# Shaping a nanobody against a DUF2795 protein

Let's begin with the surface our nanobody covers: an exposed loop beside helices, where charged and polar side chains surround a small hydrophobic patch. It belongs to a DUF2795 domain-containing protein from unclassified Candidatus Melainabacteria.

Here is the target: MGERGPLPGHAYGAAAVASIFKNADFPMSKDDIMQKYGDREIEYTKGNPVKVKDVLSNIPSETFNSPADLEHAFHEKLS

And here is the starting nanobody: EVQLLESGGGLVQAGDSLRLSCAASGRTDSINVMGWFRQAPGKEREFVAAITWNAGSTYYADSVKGRFTISRDNAKNTVYLQMNSLKPEDTAIYYCAASTQLLGPGGLRDGNFNYWGQGTQVTVSS

This is the structural model for those sequences.
Amino acid sequence: MGERGPLPGHAYGAAAVASIFKNADFPMSKDDIMQKYGDREIEYTKGNPVKVKDVLSNIPSETFNSPADLEHAFHEKLS
Amino acid sequence: EVQLLESGGGLVQAGDSLRLSCAASGRTDSINVMGWFRQAPGKEREFVAAITWNAGSTYYADSVKGRFTISRDNAKNTVYLQMNSLKPEDTAIYYCAASTQLLGPGGLRDGNFNYWGQGTQVTVSS
């Protein structure tokens, strides 16, 4: 860790997920998320920006019904 | 536990190529990222390249981009580092490393890797 709070205009954790997917229309298939957002980096944990595709590639869910469902996947893989 | 075994190091001339291999064994289902670090005499160990286990995203230190390629063999739990156009500056002990964390570019630091190989010497003579 060893970090200060978020940089201006930057969010971590659930807020980072919400920010990236703010214009997404749920439910979304994993394939749609991977295609539209797969190369996007999300700094869920400060200092560790990771690509959406790396988080979701080994998760069995095929559909995400809400931003909360998606945040749960990030939490499971990155916390 | 995970055990990592490097091979492929050696003495070569500038401009030559070498291919390093790192075989992982043990609880390999816990690995999310594998990669390579190197340490030259009198210098700190530095990141070289990494690959994420599932999606296969690759990352490289600026000093090796375009010359080194990291890849993996899914069936063998093995990661390779193809090193082309070698320079005397590439001389170092190369360490294979693995992390149980899913790491992106900012997290590819020495302290975030859980398992380390013994290292293999690469010497590039001018």

All the structures and outcomes we discuss are computed predictions, plausible but untested by experiment.

At the start, the binder's CDR2 loop hydrogen-bonds to target Asp54 through Thr52 and Ser57, while CDR3 lies along the target loop around Asn48. Each round mutates the best binder so far, which we call the parent.

## Gly107 to Asn

Mutating Gly107 to Asn leaves predicted binding about unchanged. Glycine makes a backbone hydrogen bond with target Gly47; asparagine also bonds there and engages target Asn48. Elsewhere, binder Leu102 gains target Val50 while binder Pro105 loses target Pro49, so the changes may cancel. We keep the parent.

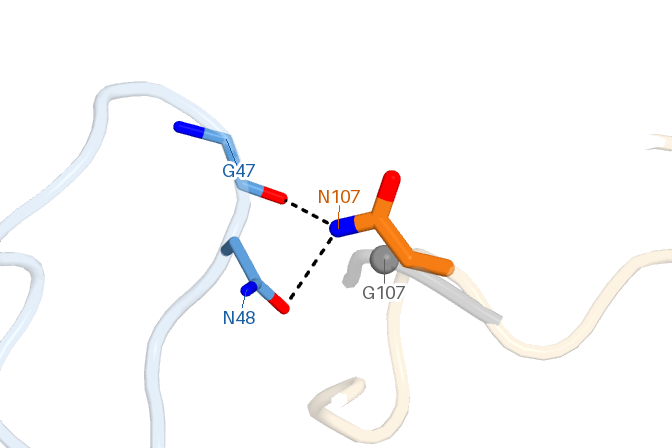
Gly107 to Asn, with the old residue gray, the new one orange, and target Gly47 and Asn48 blue. Each close-up shows one of several predicted models, with close polar atoms joined by dashes; only those that persist from model to model count as bonds in the text.

## Leu102 to Ser

Leu102 to Ser is predicted to be very harmful. This CDR3 leucine nestles against target Asp54, Val55 and Leu78. Small, polar serine probably cannot cover that largely hydrophobic patch, and the variant has no reliable placement.

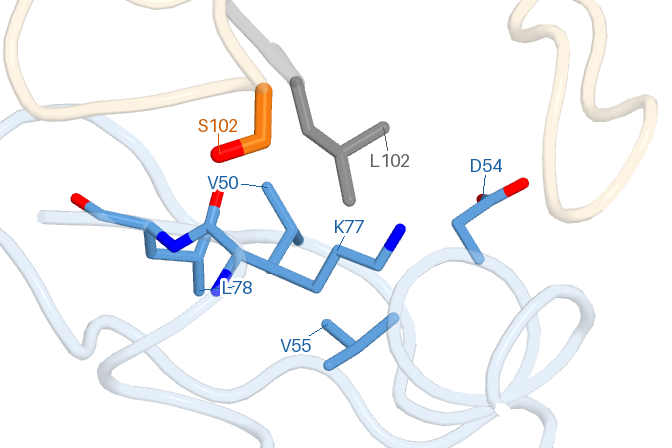
Leu102 to Ser, overlaid on the parent's pose, with target Asp54, Val55 and Leu78.

## Thr52 to His, Ser57 to Gln, Gly106 to Asp, Gly107 to Asn

Together, Thr52 to His, Ser57 to Gln, Gly106 to Asp and Gly107 to Asn rank lower. The binder shifts: positions 52 and 57 lose their hydrogen bonds to target Asp54, and His52 bonds to target Asn58 instead. Binder Asp106 finds no lasting partner, while Asn107 rests on target Asn48. Releasing Asp54 may be the cost, though we cannot blame one mutation.

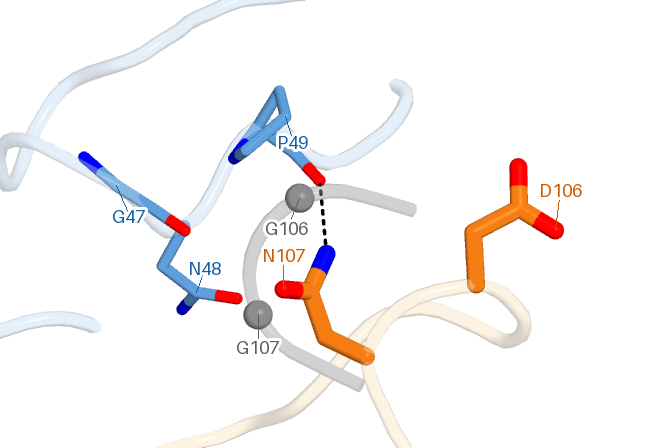
Gly107 to Asn and Gly106 to Asp, with target Gly47, Asn48 and Pro49.

## Asn54 to Trp, Ser57 to Glu, Gly104 to Phe, Gly107 to Phe

Combining Asn54 to Trp, Ser57 to Glu, Gly104 to Phe and Gly107 to Phe sharply reduces predicted binding. No convincing complex emerges. Phenylalanines may crowd the target loop where the glycines bond to its Gly47 and Asn48, and glutamate may repel target Asp54.

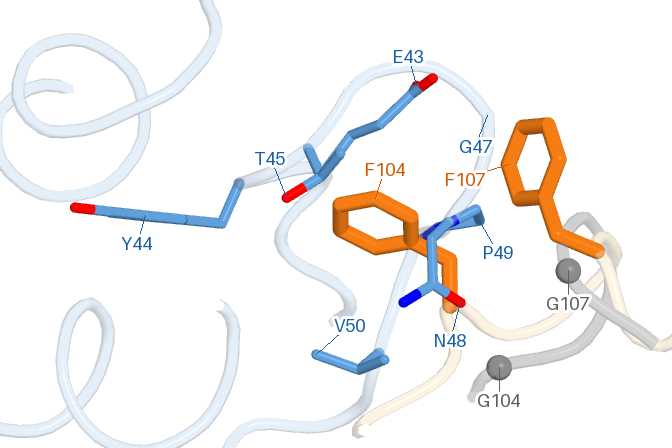
Gly104 and Gly107 to Phe, overlaid on the parent's pose, with target Gly47, Asn48 and Pro49.

## Leu102 to Lys

Leu102 to Lys ranks far lower, with no dependable pose. Lysine has the length serine lacks, but its charge presumably suits target Val55 and Leu78 poorly.

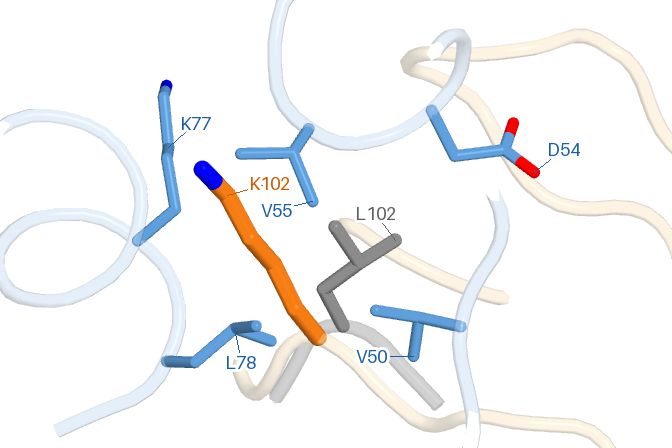
Leu102 to Lys, overlaid on the parent's pose, with target Val55 and Leu78.

## Asn54 to His

Asn54 to His is predicted to be helpful. In CDR2, asparagine simply rests against target Asn58. Histidine keeps that contact and adds a hydrogen bond, probably because its ring puts a nitrogen within reach of the amide. This becomes our parent.

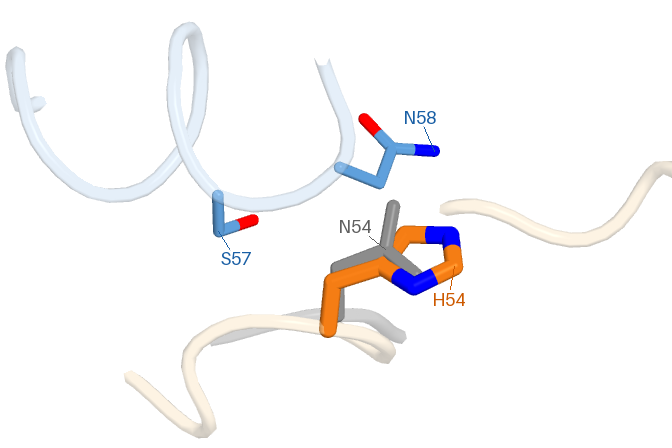
Asn54 to His, with target Ser57 and Asn58.

## Tyr59 to Gln

With Tyr59 to Gln, predicted binding is greatly reduced. The CDR2 tyrosine lies against target Lys51, and with glutamine the binder's placement becomes uncertain. A broad ring likely supports lysine's hydrocarbon stem better than a flexible amide does.

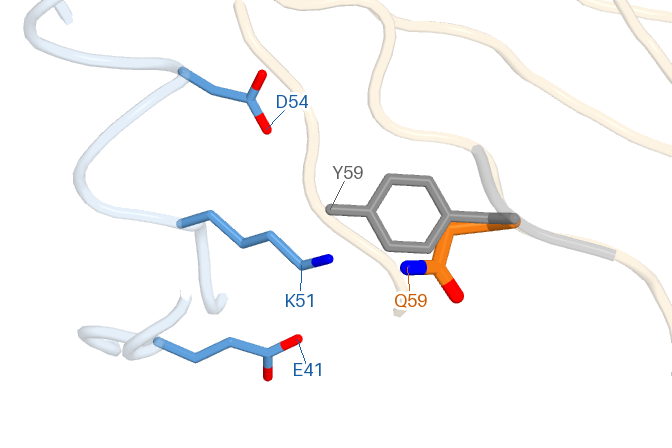
Tyr59 to Gln, with target Glu41, Lys51 and Asp54.

## Pro105 to Arg

Pro105 to Arg is predicted to boost binding. Proline sits against target Glu41 and Pro49; arginine forms a salt bridge with the former and a backbone hydrogen bond with the latter. It brings both a positive charge and a backbone NH that proline lacks, and either may contribute. We carry it forward.

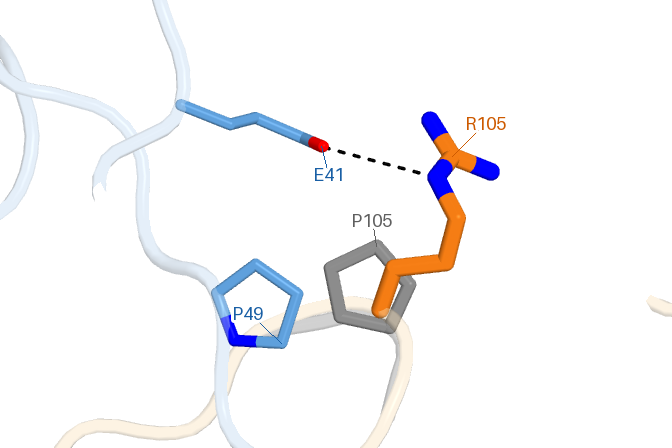
Pro105 to Arg, with target Glu41 and Pro49.

## Asn32 to Phe, Ser57 to Met, Leu102 to Glu, Arg105 to Tyr

The set Asn32 to Phe, Ser57 to Met, Leu102 to Glu and Arg105 to Tyr is predicted to be severely damaging, leaving no trustworthy pose. Asn32, in CDR1, has no consistent partner in this parent. The other mutations remove the hydroxyl facing target Asp54, put charge on the hydrophobic patch and forfeit the salt bridge; any could matter.

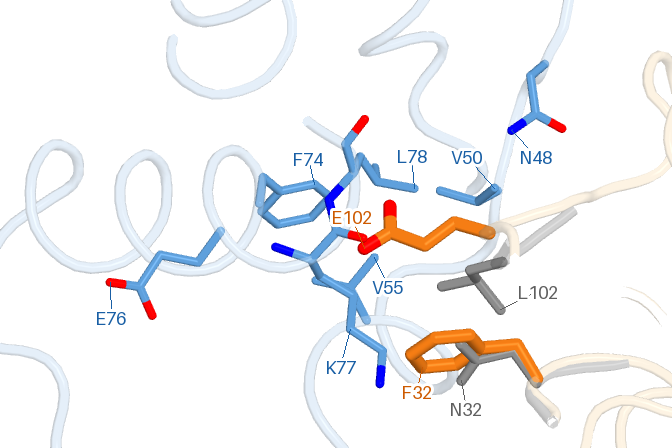
Leu102 to Glu and Asn32 to Phe, overlaid on the parent's pose, with target Val55, Lys77 and Leu78.

## Trp53 to Val, Leu103 to Phe, Gly106 to Leu, Gly107 to Arg

With Trp53 to Val, Leu103 to Phe, Gly106 to Leu and Gly107 to Arg, predicted binding is improved. Binder position 53 still lacks a regular contact, and 103 still grazes the target. But where this parent's glycines only brush the target loop, Leu106 now leans on its Pro49, and Arg107 lies against its Asn48 and hydrogen-bonds to the backbone of its Lys46 and Gly47.

Binder Arg105 meanwhile trades its backbone bond for packing against target Glu41. Fuller coverage of the loop plausibly explains the gain, but credit belongs to the set, and all four mutations enter the parent.

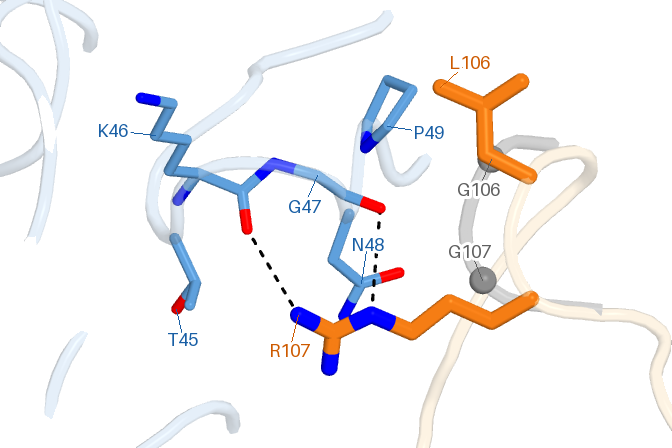
Gly107 to Arg and Gly106 to Leu, with target Lys46, Gly47, Asn48 and Pro49.

## His54 to Lys, Leu102 to Tyr, Phe103 to Leu, Arg105 to Pro

A variant carrying His54 to Lys, Leu102 to Tyr, Phe103 to Leu and Arg105 to Pro ranks far lower. Binder Lys54 still bonds to target Asn58, Tyr102 keeps leucine's contacts and also reaches that asparagine, and Leu103 stays peripheral. However, the salt bridge to target Glu41 disappears, as does a hydrogen bond the parent now makes from Asn32 to target Lys77. Those losses may outweigh the new contacts.

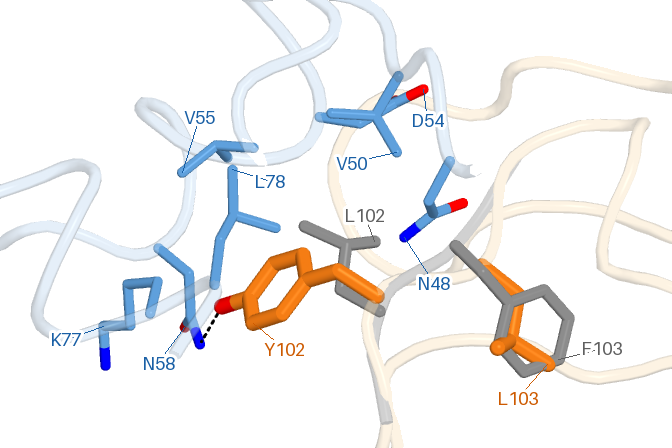
Leu102 to Tyr and Phe103 to Leu, with target Val55, Asn58, Lys77 and Leu78.

## Ala55 to His

Ala55 to His is predicted to diminish binding drastically. The CDR2 alanine tucks against target Lys53 and Asp54, where a ring probably has too little room in the parent's arrangement. The variant finds no clear pose.

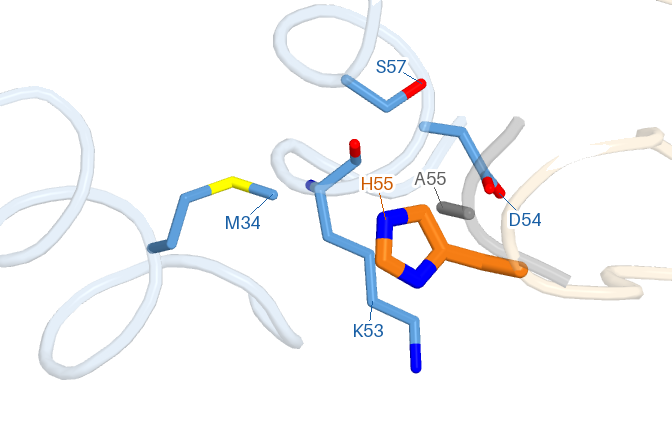
Ala55 to His, with target Lys53, Asp54 and Ser57.

## Thr52 to Met, Leu102 to Tyr, Phe103 to Tyr, Arg105 to Asn

Thr52 to Met, Leu102 to Tyr, Phe103 to Tyr and Arg105 to Asn are jointly predicted to be very harmful. The binder cannot be placed reliably. Methionine lacks the hydroxyl that bonds to target Asp54, and asparagine lacks the charge for target Glu41, though the tyrosines may contribute too.

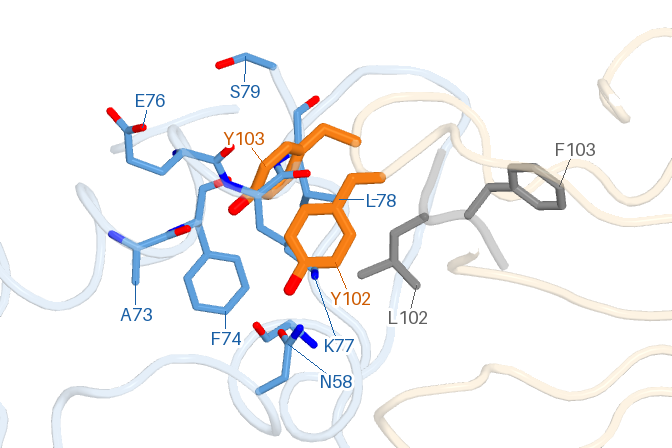
Leu102 and Phe103 to Tyr, overlaid on the parent's pose, with target Val55, Lys77 and Leu78.

## Gly56 to Arg

Gly56 to Arg is predicted to be tolerated, without a gain. Like glycine, arginine only skims target Asp54, so the parent stays.

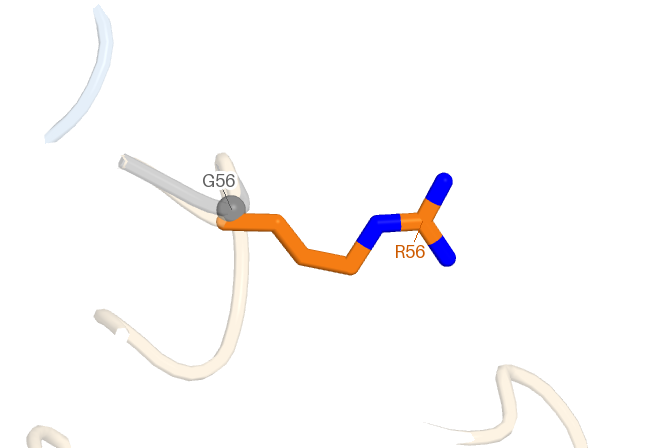
Gly56 to Arg, with no target residue near enough to draw.

## Gly56 to Asp

Gly56 to Asp is predicted to be harmless, ranking about level with the parent. Even the faint contact with target Asp54 fades. Since either charge is accepted, this position probably faces solvent. We keep glycine.

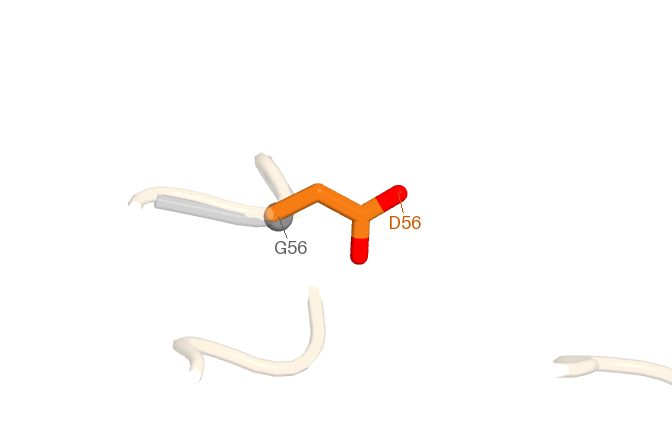
Gly56 to Asp, with no target residue near enough to draw.

## Ser57 to Arg

Ser57 to Arg is predicted to be highly damaging. You might expect arginine to pair with target Asp54, yet no credible pose results. Serine's hydrogen bond to that aspartate seems to depend on a short side chain, consistent with its loss in the earlier glutamine variant.

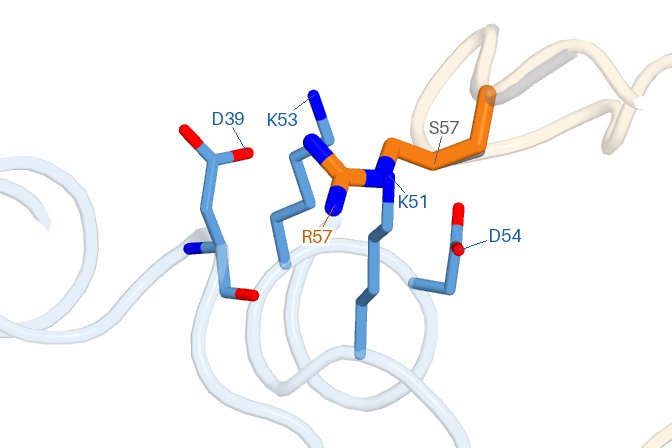
Ser57 to Arg, overlaid on the parent's pose, with target Lys51, Lys53 and Asp54.

## Thr52 to Tyr, Phe103 to Asn, Arg105 to Val, Arg107 to Asn

Thr52 to Tyr, Phe103 to Asn, Arg105 to Val and Arg107 to Asn together rank far lower, and the complex is left uncertain. The side chains bonding to target Asp54, Glu41 and the loop backbone are all replaced at once, so we cannot separate their effects.

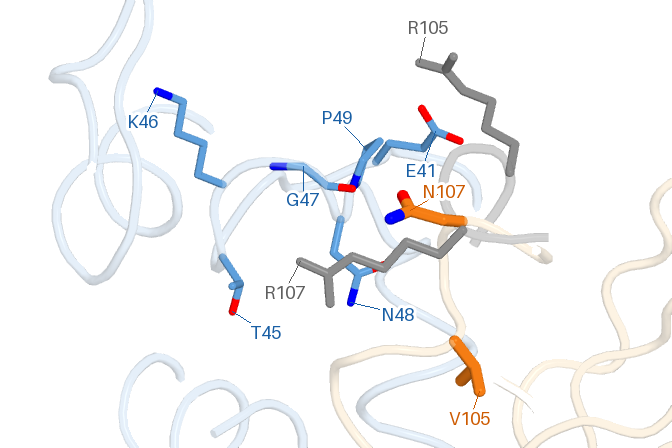
Arg107 to Asn and Arg105 to Val, overlaid on the parent's pose, with target Glu41, Lys46 and Gly47.

## What this target wants

The best design ranks far higher than the start. It carries Asn54 to His and Pro105 to Arg, plus the joint set of Trp53 to Val, Leu103 to Phe, Gly106 to Leu and Gly107 to Arg.

Its sequence is: EVQLLESGGGLVQAGDSLRLSCAASGRTDSINVMGWFRQAPGKEREFVAAITVHAGSTYYADSVKGRFTISRDNAKNTVYLQMNSLKPEDTAIYYCAASTQLFGRLRLRDGNFNYWGQGTQVTVSS

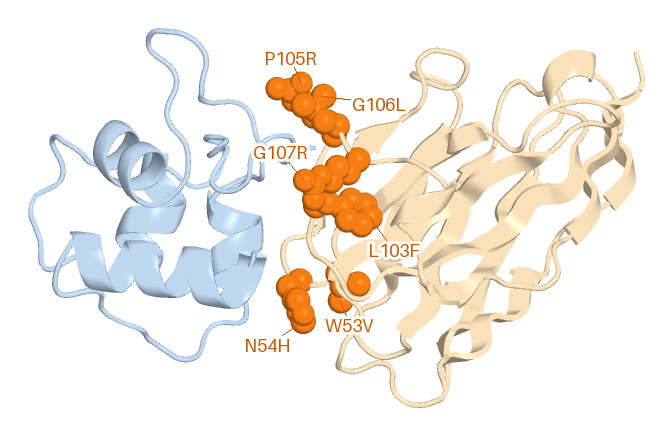
The whole final complex, target pale blue and binder pale orange, with side chains that differ from the start as orange spheres.

In the binder's CDR2, the predictions favor small residues around target Asp54: hydroxyls at 52 and 57, and alanine at 55. They also favor histidine at 54 for target Asn58 and tyrosine at 59 for target Lys51, while position 56 accepts either charge.

In CDR3, they favor leucine at 102 on the hydrophobic patch and arginine at 105 opposite target Glu41. Binder Gly104 holds a backbone bond to target Asn48, and binder Leu106 and Arg107 cover the same loop, although their support comes from a combined mutation.

What should you avoid? The predictions argue against small polar or charged residues at binder position 102, bulk at 55 or 57, losing the ring at 59, and combinations that give up the bonds to target Asp54 or Glu41.